# Pairing a minibinder with a strand of SecB

An exposed protein strand poses an awkward chemical problem. Its backbone offers much the same hydrogen bonds as any other strand, so a partner must recognize it through the charged, polar and greasy side chains around it. The target here was such a site on SecB, the protein-export chaperone from Veillonella caviae, and the binder was a 71-residue miniprotein. All structures and binding effects were predicted by computer, and none was measured.

Target sequence: MKKSRFQFSNPVLKQSAFEISEAFINSYSKDSSKKLTIPIDTEVQQGNIENNSCSIEIILSVGKRNQEDVPFFASVTMMADFKWDEDMSSDEIERFLSINAPAHLVSYARPIISFLTSMSPLPTYHMPFLNLNE

Starting binder: QTFDPDSPNYRRYRNRFEVEWLLAADPEDLEELLEELEAEAEEDGYELEVVEFPDGTVHVVVLESEYEELN

Predicted complex (target, then binder):
């Protein structure tokens, strides 16, 4: 069995928020069709590297407050520590920390966004896959 | 502190996306909305990827995306 050269701590939910737009929801009818532009924003912090380990934090935002045609705002902040074997090259570490680790945290945040929106009058929002850093 | 901006390995970066979410009342409206969206994409010069889910909801992935390092 091949062993992963990267390991991570249990992800921590540091903060979340959810708001619906009551004005939008009050005018919404399932009998009328809508095309909505949903902004999605990720902000990633990469901490210091010590003992072949690094903390990564992502703030994921879906929607926006106080925007006329945006039905909700949802935000999730996830963090984990990532660790790797001592023989990893600097290029491998950089790629993992800039791409794989943030994508890993998004995978935990995605169902939280869906859960938060599931109780709204709109259909549950299921965030699509997004390619970070492309 | 965990995220010290002065540390040698500290990095901060952002990705921004705009994703279309189509809430269609029926299949004819969905087709009309998709045609409208495709025309907008051609005019504005961005690429679409359309994803339809089994419950009939449709996401259009990536109208616009941008990446920025914030260090």
């Amino acid at each position: 069995m091949k062993k992963s050269r990267f390991q991570f701590s249990n992800p921590v939910l540091k903060q979340s928020a959810f708001e619906i737009s009551e004005a939008f929801i009050n005018s919404y009818s399932k009998d009328s069709s809508k095309k909505l532009t949903i902004p999605i924003d990720t902000e990633v912090q990469q901490g210091n590297i010590e003992n072949n380990s690094c903390s990564i934090e992502i703030i994921l935002s879906v929607g926006k407050r106080n925007q006329e045609d945006v039905p909700f705002f949802a935000s999730v902040t996830m963090m984990a520590d990532f660790k790797w074997d001592e023989d990893m090259s600097s290029d491998e570490i950089e790629r993992f920390l800039s791409i794989n680790a943030p994508a890993h945290l998004v995978s935990y945040a995605r169902p939280i966004i869906s859960f938060l929106t599931s109780m709204s009058p709109l259909p549950t929002y299921h965030m699509p896959f997004l390619n970070l850093n492309e | 502190q965990t995220f010290d901006p002065d540390s040698p390995n500290y990095r901060r970066y952002r990705n921004r996306f705009e994703v279309e979410w189509l809430l269609a009342a029926d299949p004819e409206d969905l087709e009309e909305l998709l045609e409208e969206l495709e025309a907008e994409a051609e005019e504005d010069g961005y690429e679409l990827e359309v994803v339809e889910f089994p419950d009939g909801t449709v996401h259009v992935v990536v109208l616009e995306s941008e990446y920025e390092e914030l260090n």

The binder's long first strand, from Arg11 to Leu23, lay antiparallel to the SecB stretch from Lys34 to Gln46, with its opening loop resting beyond one end. In each round, a script made several replacements in the baseline, the best design so far. Target residues are labelled SecB below, and all others belong to the binder.

## Round 1: Arg12 to Trp, Phe17 to Leu, Leu22 to Gln

Predicted affinity fell sharply. Trp12 hydrogen-bonded to SecB Glu43 but, being neutral, could not keep arginine's salt bridge. Leu17 still touched SecB Leu130 while giving up Ile40 and Leu132, and Gln22 stayed against SecB Lys35. Any of the three could have contributed.

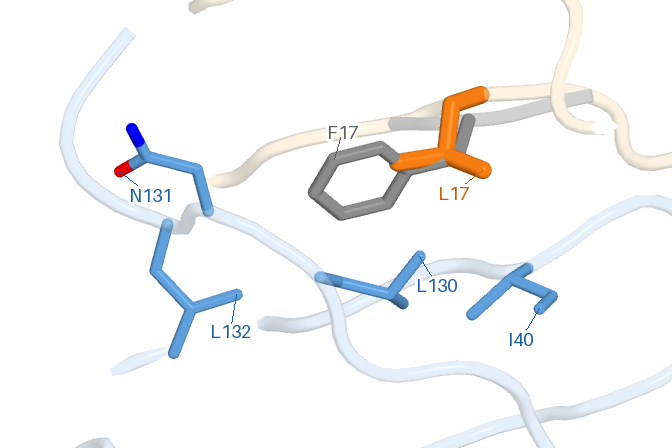
Phe17 to Leu near SecB Ile40, Leu130 and Leu132, with the old side chain gray, the new one orange and target residues blue. Throughout, dashed lines are the polar contacts of just the one model drawn; a bond that most other predictions lack is treated as absent in the text.

## Round 2: Phe3 to Trp, Arg12 to Glu, Tyr13 to Pro, Leu70 to Met

This variant was far less likely to bind, by the model. Trp3 left most of phenylalanine's broad patch, including SecB Ile56 and Met79. Glu12, now the same charge as SecB Glu43, lost its contacts. Pro13, lacking a backbone NH, no longer paired with SecB Val44, and Met70 made no lasting contact.

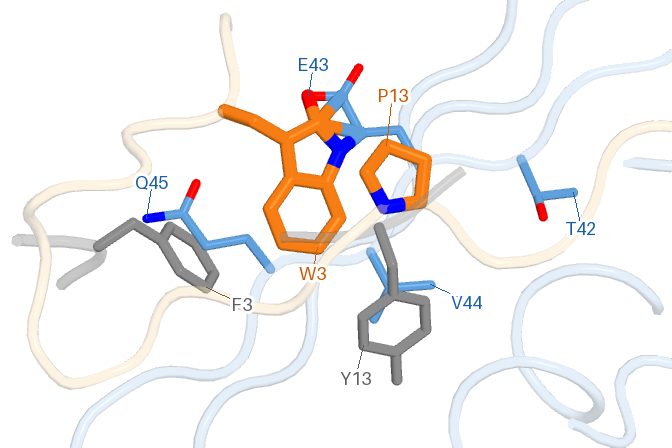
Phe3 to Trp and Tyr13 to Pro near SecB Thr42 to Gln45, with the old binder laid onto the new pose.

## Round 3: Phe3 to Lys, Arg11 to Tyr, Ala25 to Thr

Predicted affinity decreased. Lys3 lost the whole patch that the phenyl ring had covered. Tyr11 kept the backbone pairing with SecB Gln46 but not the salt bridge to Glu94. These losses probably outweighed Thr25's extra hydrogen bond to SecB Ser33.

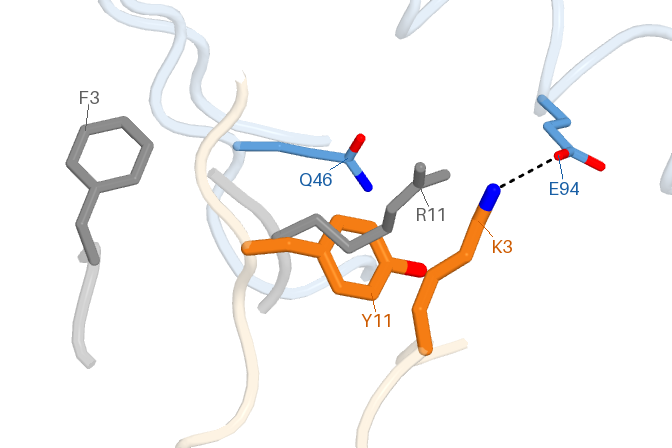
Phe3 to Lys and Arg11 to Tyr with SecB Gln46 and Glu94, the old binder laid onto the new pose.

## Round 4: Asn9 to His, Asn15 to Thr, Val19 to Tyr, Tyr67 to Asn

The result was inferior by the score. His9 added hydrogen bonds to SecB Asn48, and the larger Tyr19 reached SecB Leu130. However, Thr15 let go of SecB Leu132 and Asn133, while Asn67 traded packing on SecB Asn133 for a hydrogen bond to Glu134. No single cause stood out.

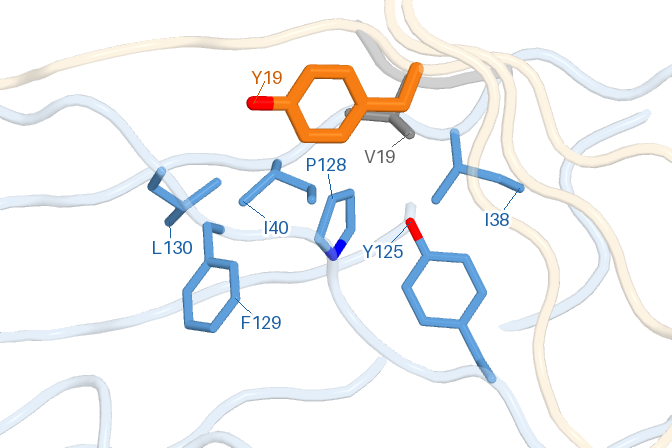
Val19 to Tyr among SecB Ile38, Ile40, Pro128 and Leu130.

## Round 5: Tyr10 to Ser, Arg14 to Tyr, Phe17 to Thr, Leu70 to Arg

The model rated this design less likely to bind. Ser10 shifted from SecB Gln45 to Asn48, and Phe3 lost part of its patch. Tyr14 gave up the salt bridge to SecB Glu43, the small Thr17 packed only on SecB Leu130, and Arg70 found no partner.

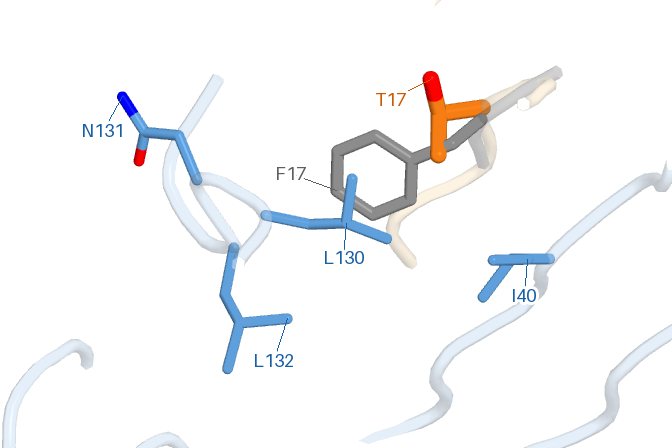
Phe17 to Thr beside SecB Ile40, Leu130 and Leu132.

## Round 6: Gln1 to Ser, Asn9 to Asp, Phe53 to Ala, Leu63 to Asn

Predicted affinity stayed about level, and the baseline was retained. Asp9 reproduced asparagine's contacts with SecB Gln46, Asn48 and Ile49, as its similar shape would suggest. Ala53 picked up SecB His126, while Ser1 and Asn63 stayed clear of the target.

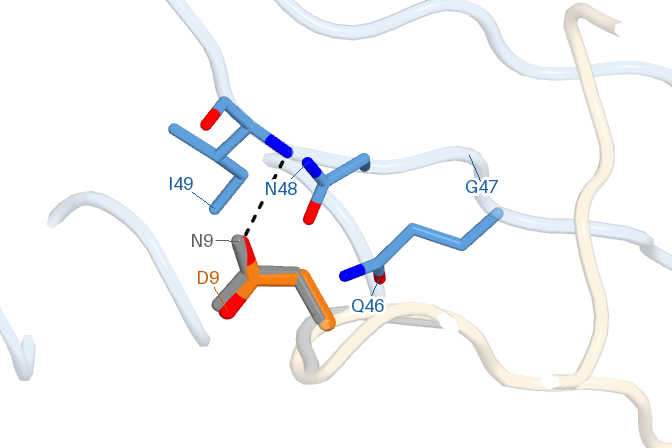
Asn9 to Asp beside SecB Gln46 to Ile49.

## Round 7: Asn9 to Asp, Asn15 to Val

This pair was roughly tied with the baseline by the score and was not kept. Asp9 again mimicked asparagine. Val15 preserved the pairing with SecB Thr42 and the packing on Leu132, suggesting that asparagine's hydrogen bonds to SecB Asn133 were dispensable.

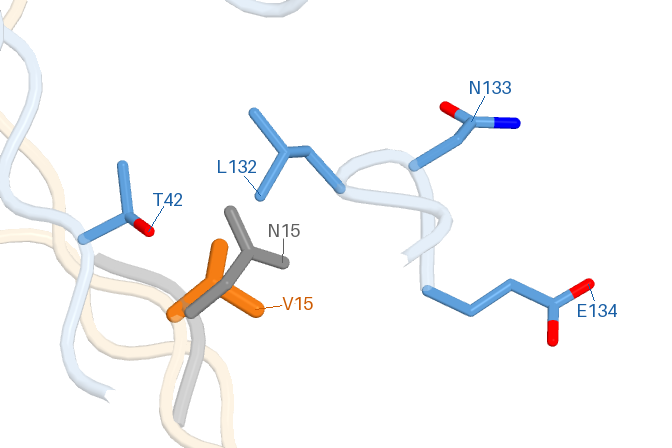
Asn15 to Val near SecB Thr42, Leu132 and Asn133.

## Round 8: Arg11 to Lys, Arg12 to Lys, Leu22 to Gln, Tyr67 to Thr

Predicted affinity decreased steeply. The binder could not be placed reliably, so its new contacts were unknown. The arginines had formed salt bridges with SecB Glu94 and Glu43, Leu22 had rested on SecB Lys35, and Tyr67 on SecB Asn133. Conserving charge did not preserve this arrangement.

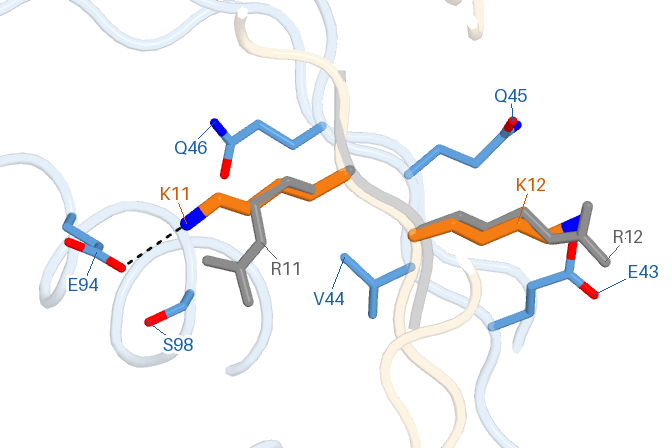
Arg11 to Lys and Arg12 to Lys with SecB Glu43, Gln45, Gln46 and Glu94.

## Round 9: Phe3 to His, Arg11 to Leu, Leu22 to Lys

Binding became much less likely, by the model, and no trustworthy pose emerged. Histidine is more polar than the ring it displaced, leucine cannot form a salt bridge, and Lys22 would have faced the like charge of SecB Lys35. Each was a plausible liability.

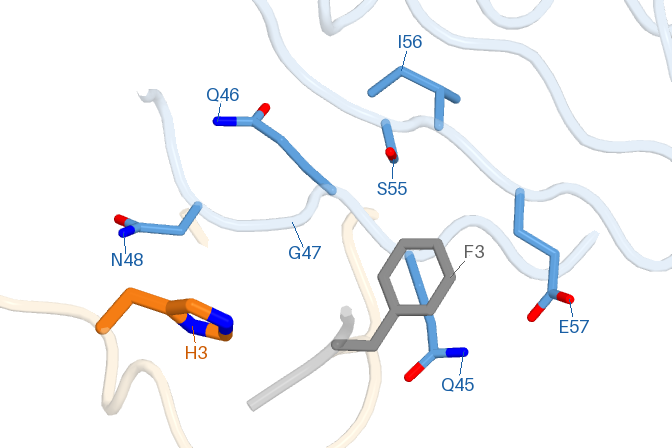
Phe3 to His near SecB Gln45 to Asn48 and Ser55 to Glu57, with the variant laid onto the earlier design's pose.

## Round 10: Thr2 to Pro, Asp44 to Ala, Leu63 to Asn

Predicted affinity rose, and this became the baseline. Thr2 had only grazed the target, whereas Pro2 packed on SecB Ser55 and made a backbone hydrogen bond with Asn48. Its rigid ring may have steadied the loop. Ala44 and Asn63 made no steady contacts, though indirect effects were possible.

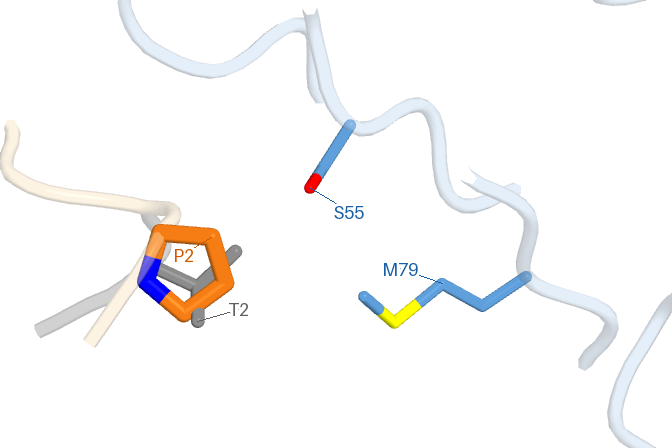
Thr2 to Pro near SecB Ser55 and Met79.

## Round 11: Asn15 to Val, Phe17 to His, Ala24 to Pro, His59 to Val

The variant was superior by the score, and all four replacements were carried forward. His17 shed packing on SecB Ile40 and Leu132 but kept Leu130 and hydrogen-bonded to the Asn131 backbone. A ring with a polar edge may have suited this spot better than leucine or threonine. Val59 added SecB Tyr125 to its contact with Pro128, while Val15 and Pro24 behaved like their predecessors.

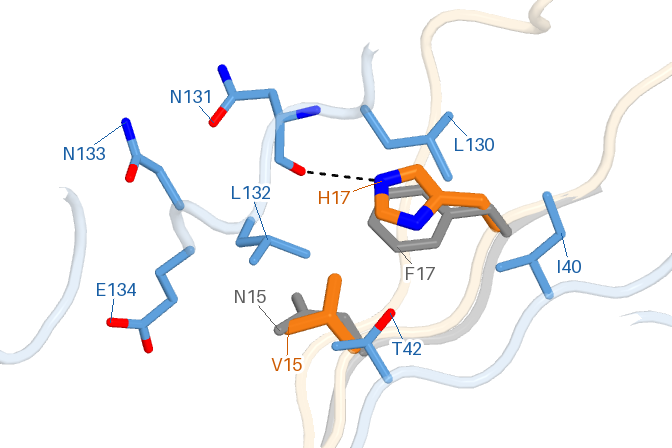
Phe17 to His and Asn15 to Val near SecB Ile40, Thr42 and Leu130 to Glu134.

## Round 12: Glu32 to Ala, Leu33 to Met, Tyr46 to Glu

Predicted affinity hardly moved, so the baseline stood. The longer Met33 settled against SecB Ser33 and Lys34, which leucine had only brushed. Positions 32 and 46 remained outside the interface.

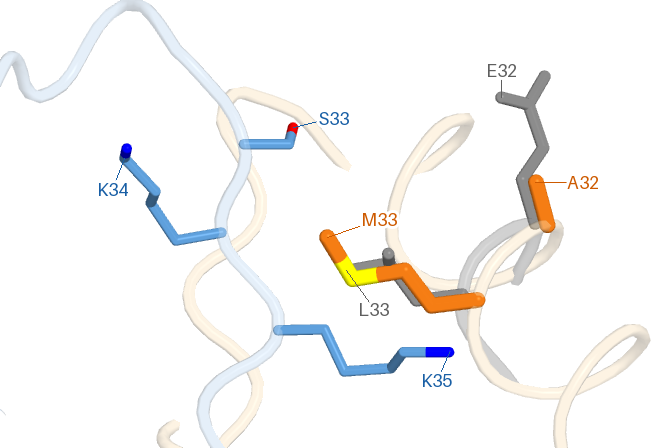
Leu33 to Met and Glu32 to Ala near SecB Ser33, Lys34 and Lys35.

## Round 13: Arg12 to Lys, Leu23 to Ile, Leu37 to Trp

A large fall in predicted affinity followed. Lys12 kept the salt bridge to SecB Glu43, and Trp37 still lay on SecB Lys35. Ile23 lost side-chain packing on SecB Lys34 but stayed paired with its backbone. Such modest changes did not explain the size of the drop.

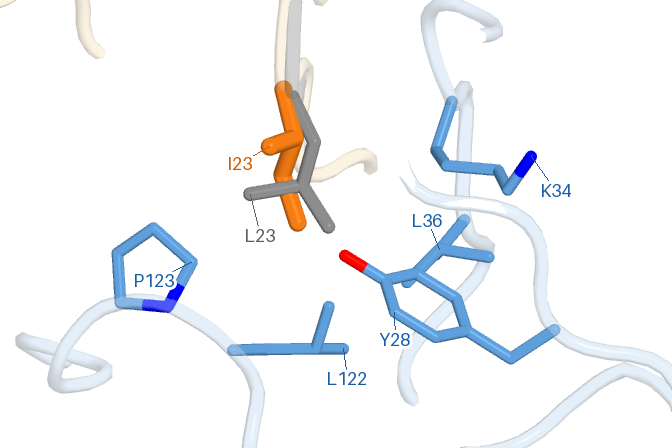
Leu23 to Ile among SecB Tyr28, Lys34, Leu36 and Pro123.

## Round 14: Asn9 to Thr, Arg12 to Val, Leu23 to Gln, Pro24 to His

This design proved inferior by the score. Val12 could not form a salt bridge with SecB Glu43, and polar Gln23 exchanged SecB Pro123 for Leu36. Thr9 stopped packing on SecB Asn48, and His24 lost proline's faint contact with SecB Ser33.

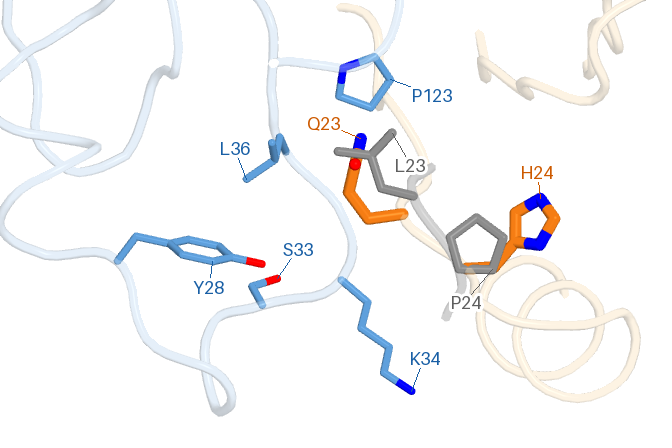
Leu23 to Gln and Pro24 to His near SecB Ser33, Lys34, Leu36 and Pro123.

## Round 15: Arg11 to Ser, Tyr13 to His, Leu33 to Asn

By the model, binding was less likely. Ser11 kept its backbone pairing but no longer packed on SecB Gln46, probably because it was too short. His13 stayed on SecB Val44, its side-chain hydrogen bond moving from SecB Ser98 to Leu132. Asn33 remained marginal.

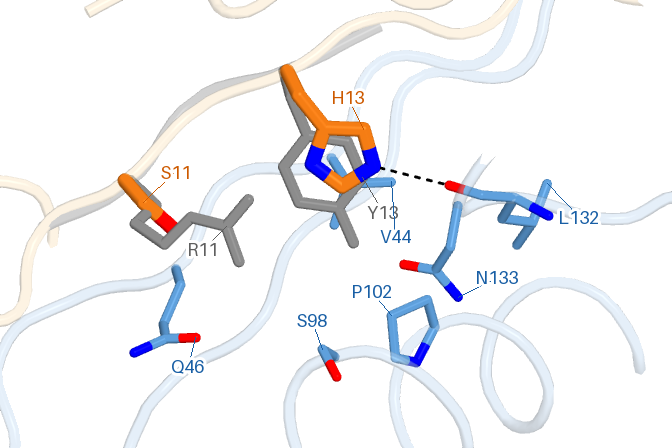
Tyr13 to His and Arg11 to Ser near SecB Val44, Gln46, Ser98 and Leu132.

## Round 16: Asn9 to Asp, Leu33 to Met

Predicted affinity was essentially unchanged, and neither replacement was adopted. Asp9 added a hydrogen bond to the SecB Ile49 backbone, and Met33 again packed on SecB Ser33 and Lys34. Extra contacts at these edges apparently counted for little.

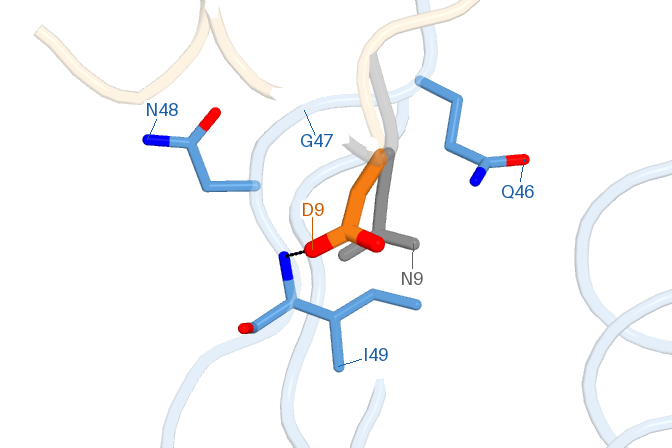
Asn9 to Asp alongside SecB Gln46, Asn48 and Ile49.

## Round 17: Leu33 to Met, Val61 to Ser

Predicted affinity increased, giving a new baseline. Met33 now packed on SecB Lys35. The smaller Ser61 drew back from SecB Pro128 and Leu130, and Val19 regained contact with that proline, perhaps because crowding had eased. Met33 had appeared in two neutral rounds, which pointed toward Ser61 without isolating it.

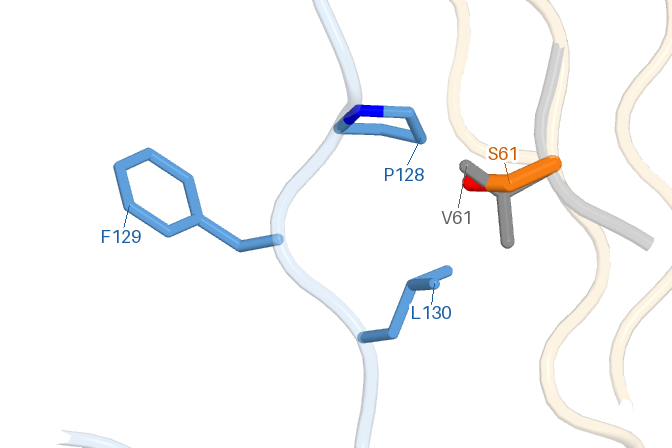
Val61 to Ser beside SecB Pro128, Phe129 and Leu130.

## Round 18: Arg16 to Lys, Leu23 to Ile, Leu37 to Val

These replacements lowered predicted affinity. Lys16 touched SecB Asp41 without arginine's salt bridge, Ile23 swapped SecB Tyr28 for Pro123, and Val37 stayed on SecB Lys35. Nearby, Trp21 lost SecB Phe72 and gained Leu122, hinting that isoleucine's different branching had shifted the local fit.

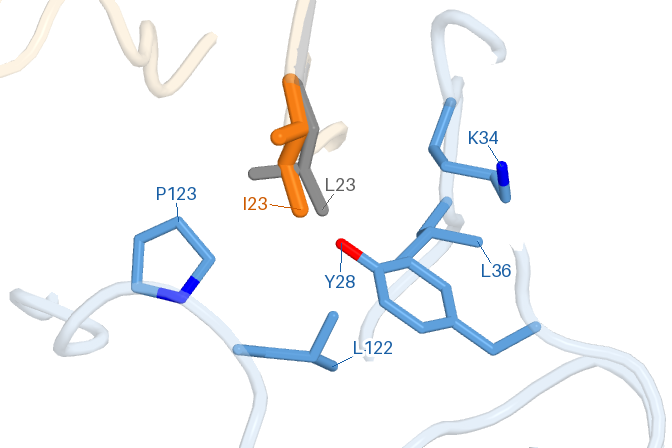
Leu23 to Ile near SecB Tyr28, Lys34, Leu122 and Pro123.

## Round 19: Tyr10 to Met, Leu22 to Phe

The pair was far inferior by the score. Met10, with no hydroxyl, left SecB Gln45 for Gly47 and Asn48, and Pro2 lost its hold, suggesting a displaced loop. Phe22 still packed on SecB Lys35, yet every replacement of Leu22 had now accompanied a large predicted loss, which its contacts did not explain.

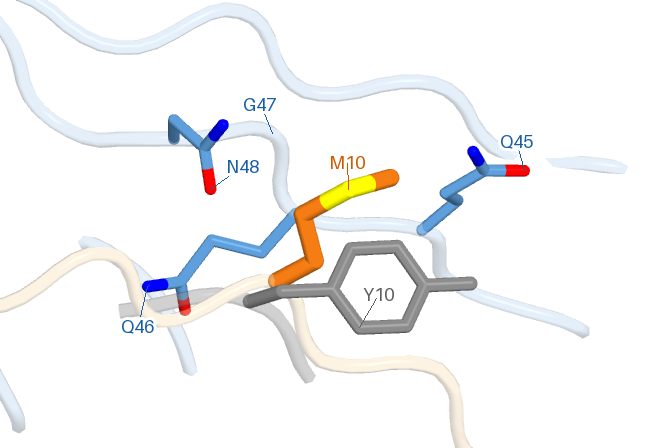
Tyr10 to Met beside SecB Gln45 to Asn48.

## The final design and what SecB wanted

The best design came from round 17 and combined the replacements of rounds 10, 11 and 17. Its interface was confidently modelled, and its predicted affinity was far above that of the start.

Final binder: QPFDPDSPNYRRYRVRHEVEWLLPADPEDLEEMLEELEAEAEEAGYELEVVEFPDGTVVVSVNESEYEELN

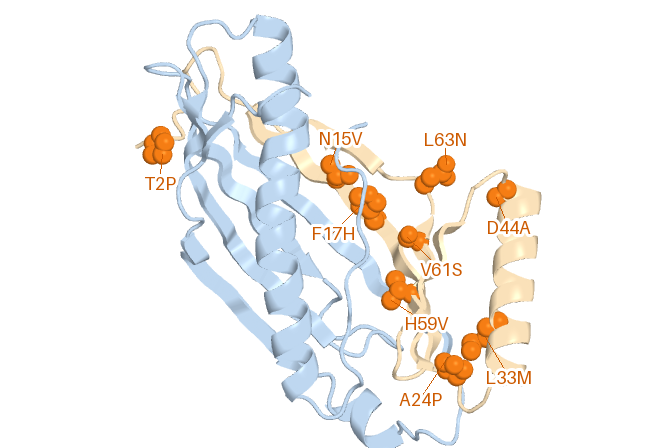
The final complex, with SecB pale blue, the binder pale orange and side chains that differ from the start as orange spheres.

Because replacements always came in groups, the preferences at individual positions were inferences. Above all, the predictions favored an unbroken strand, paired through the odd positions from 11 to 23. Along it they favored arginines at 12, 14 and 16 facing SecB Glu43 and Asp41, a long arginine at 11 against SecB Gln46, and tyrosine at 13 on SecB Val44. Val15 and His17 suited the surface around SecB Leu130 and Leu132. Further along, the strand called for nonpolar side chains: Val19, the broadly packed but never varied Trp21, and leucines at 22 and 23.

In the opening loop, the predictions favored Pro2, a phenyl ring at 3 and Tyr10 on SecB Gln45. Near SecB Pro128, they favored small residues at 59 and 61. Position 9 accepted asparagine or aspartate, and position 33 leucine or methionine.

The changes to avoid, by the model, were proline within the paired strand, an acid facing SecB Glu43, and the loss of Phe3, Tyr10 or Leu22. Even lysine for arginine and isoleucine for leucine appeared only in designs with lower predicted affinity.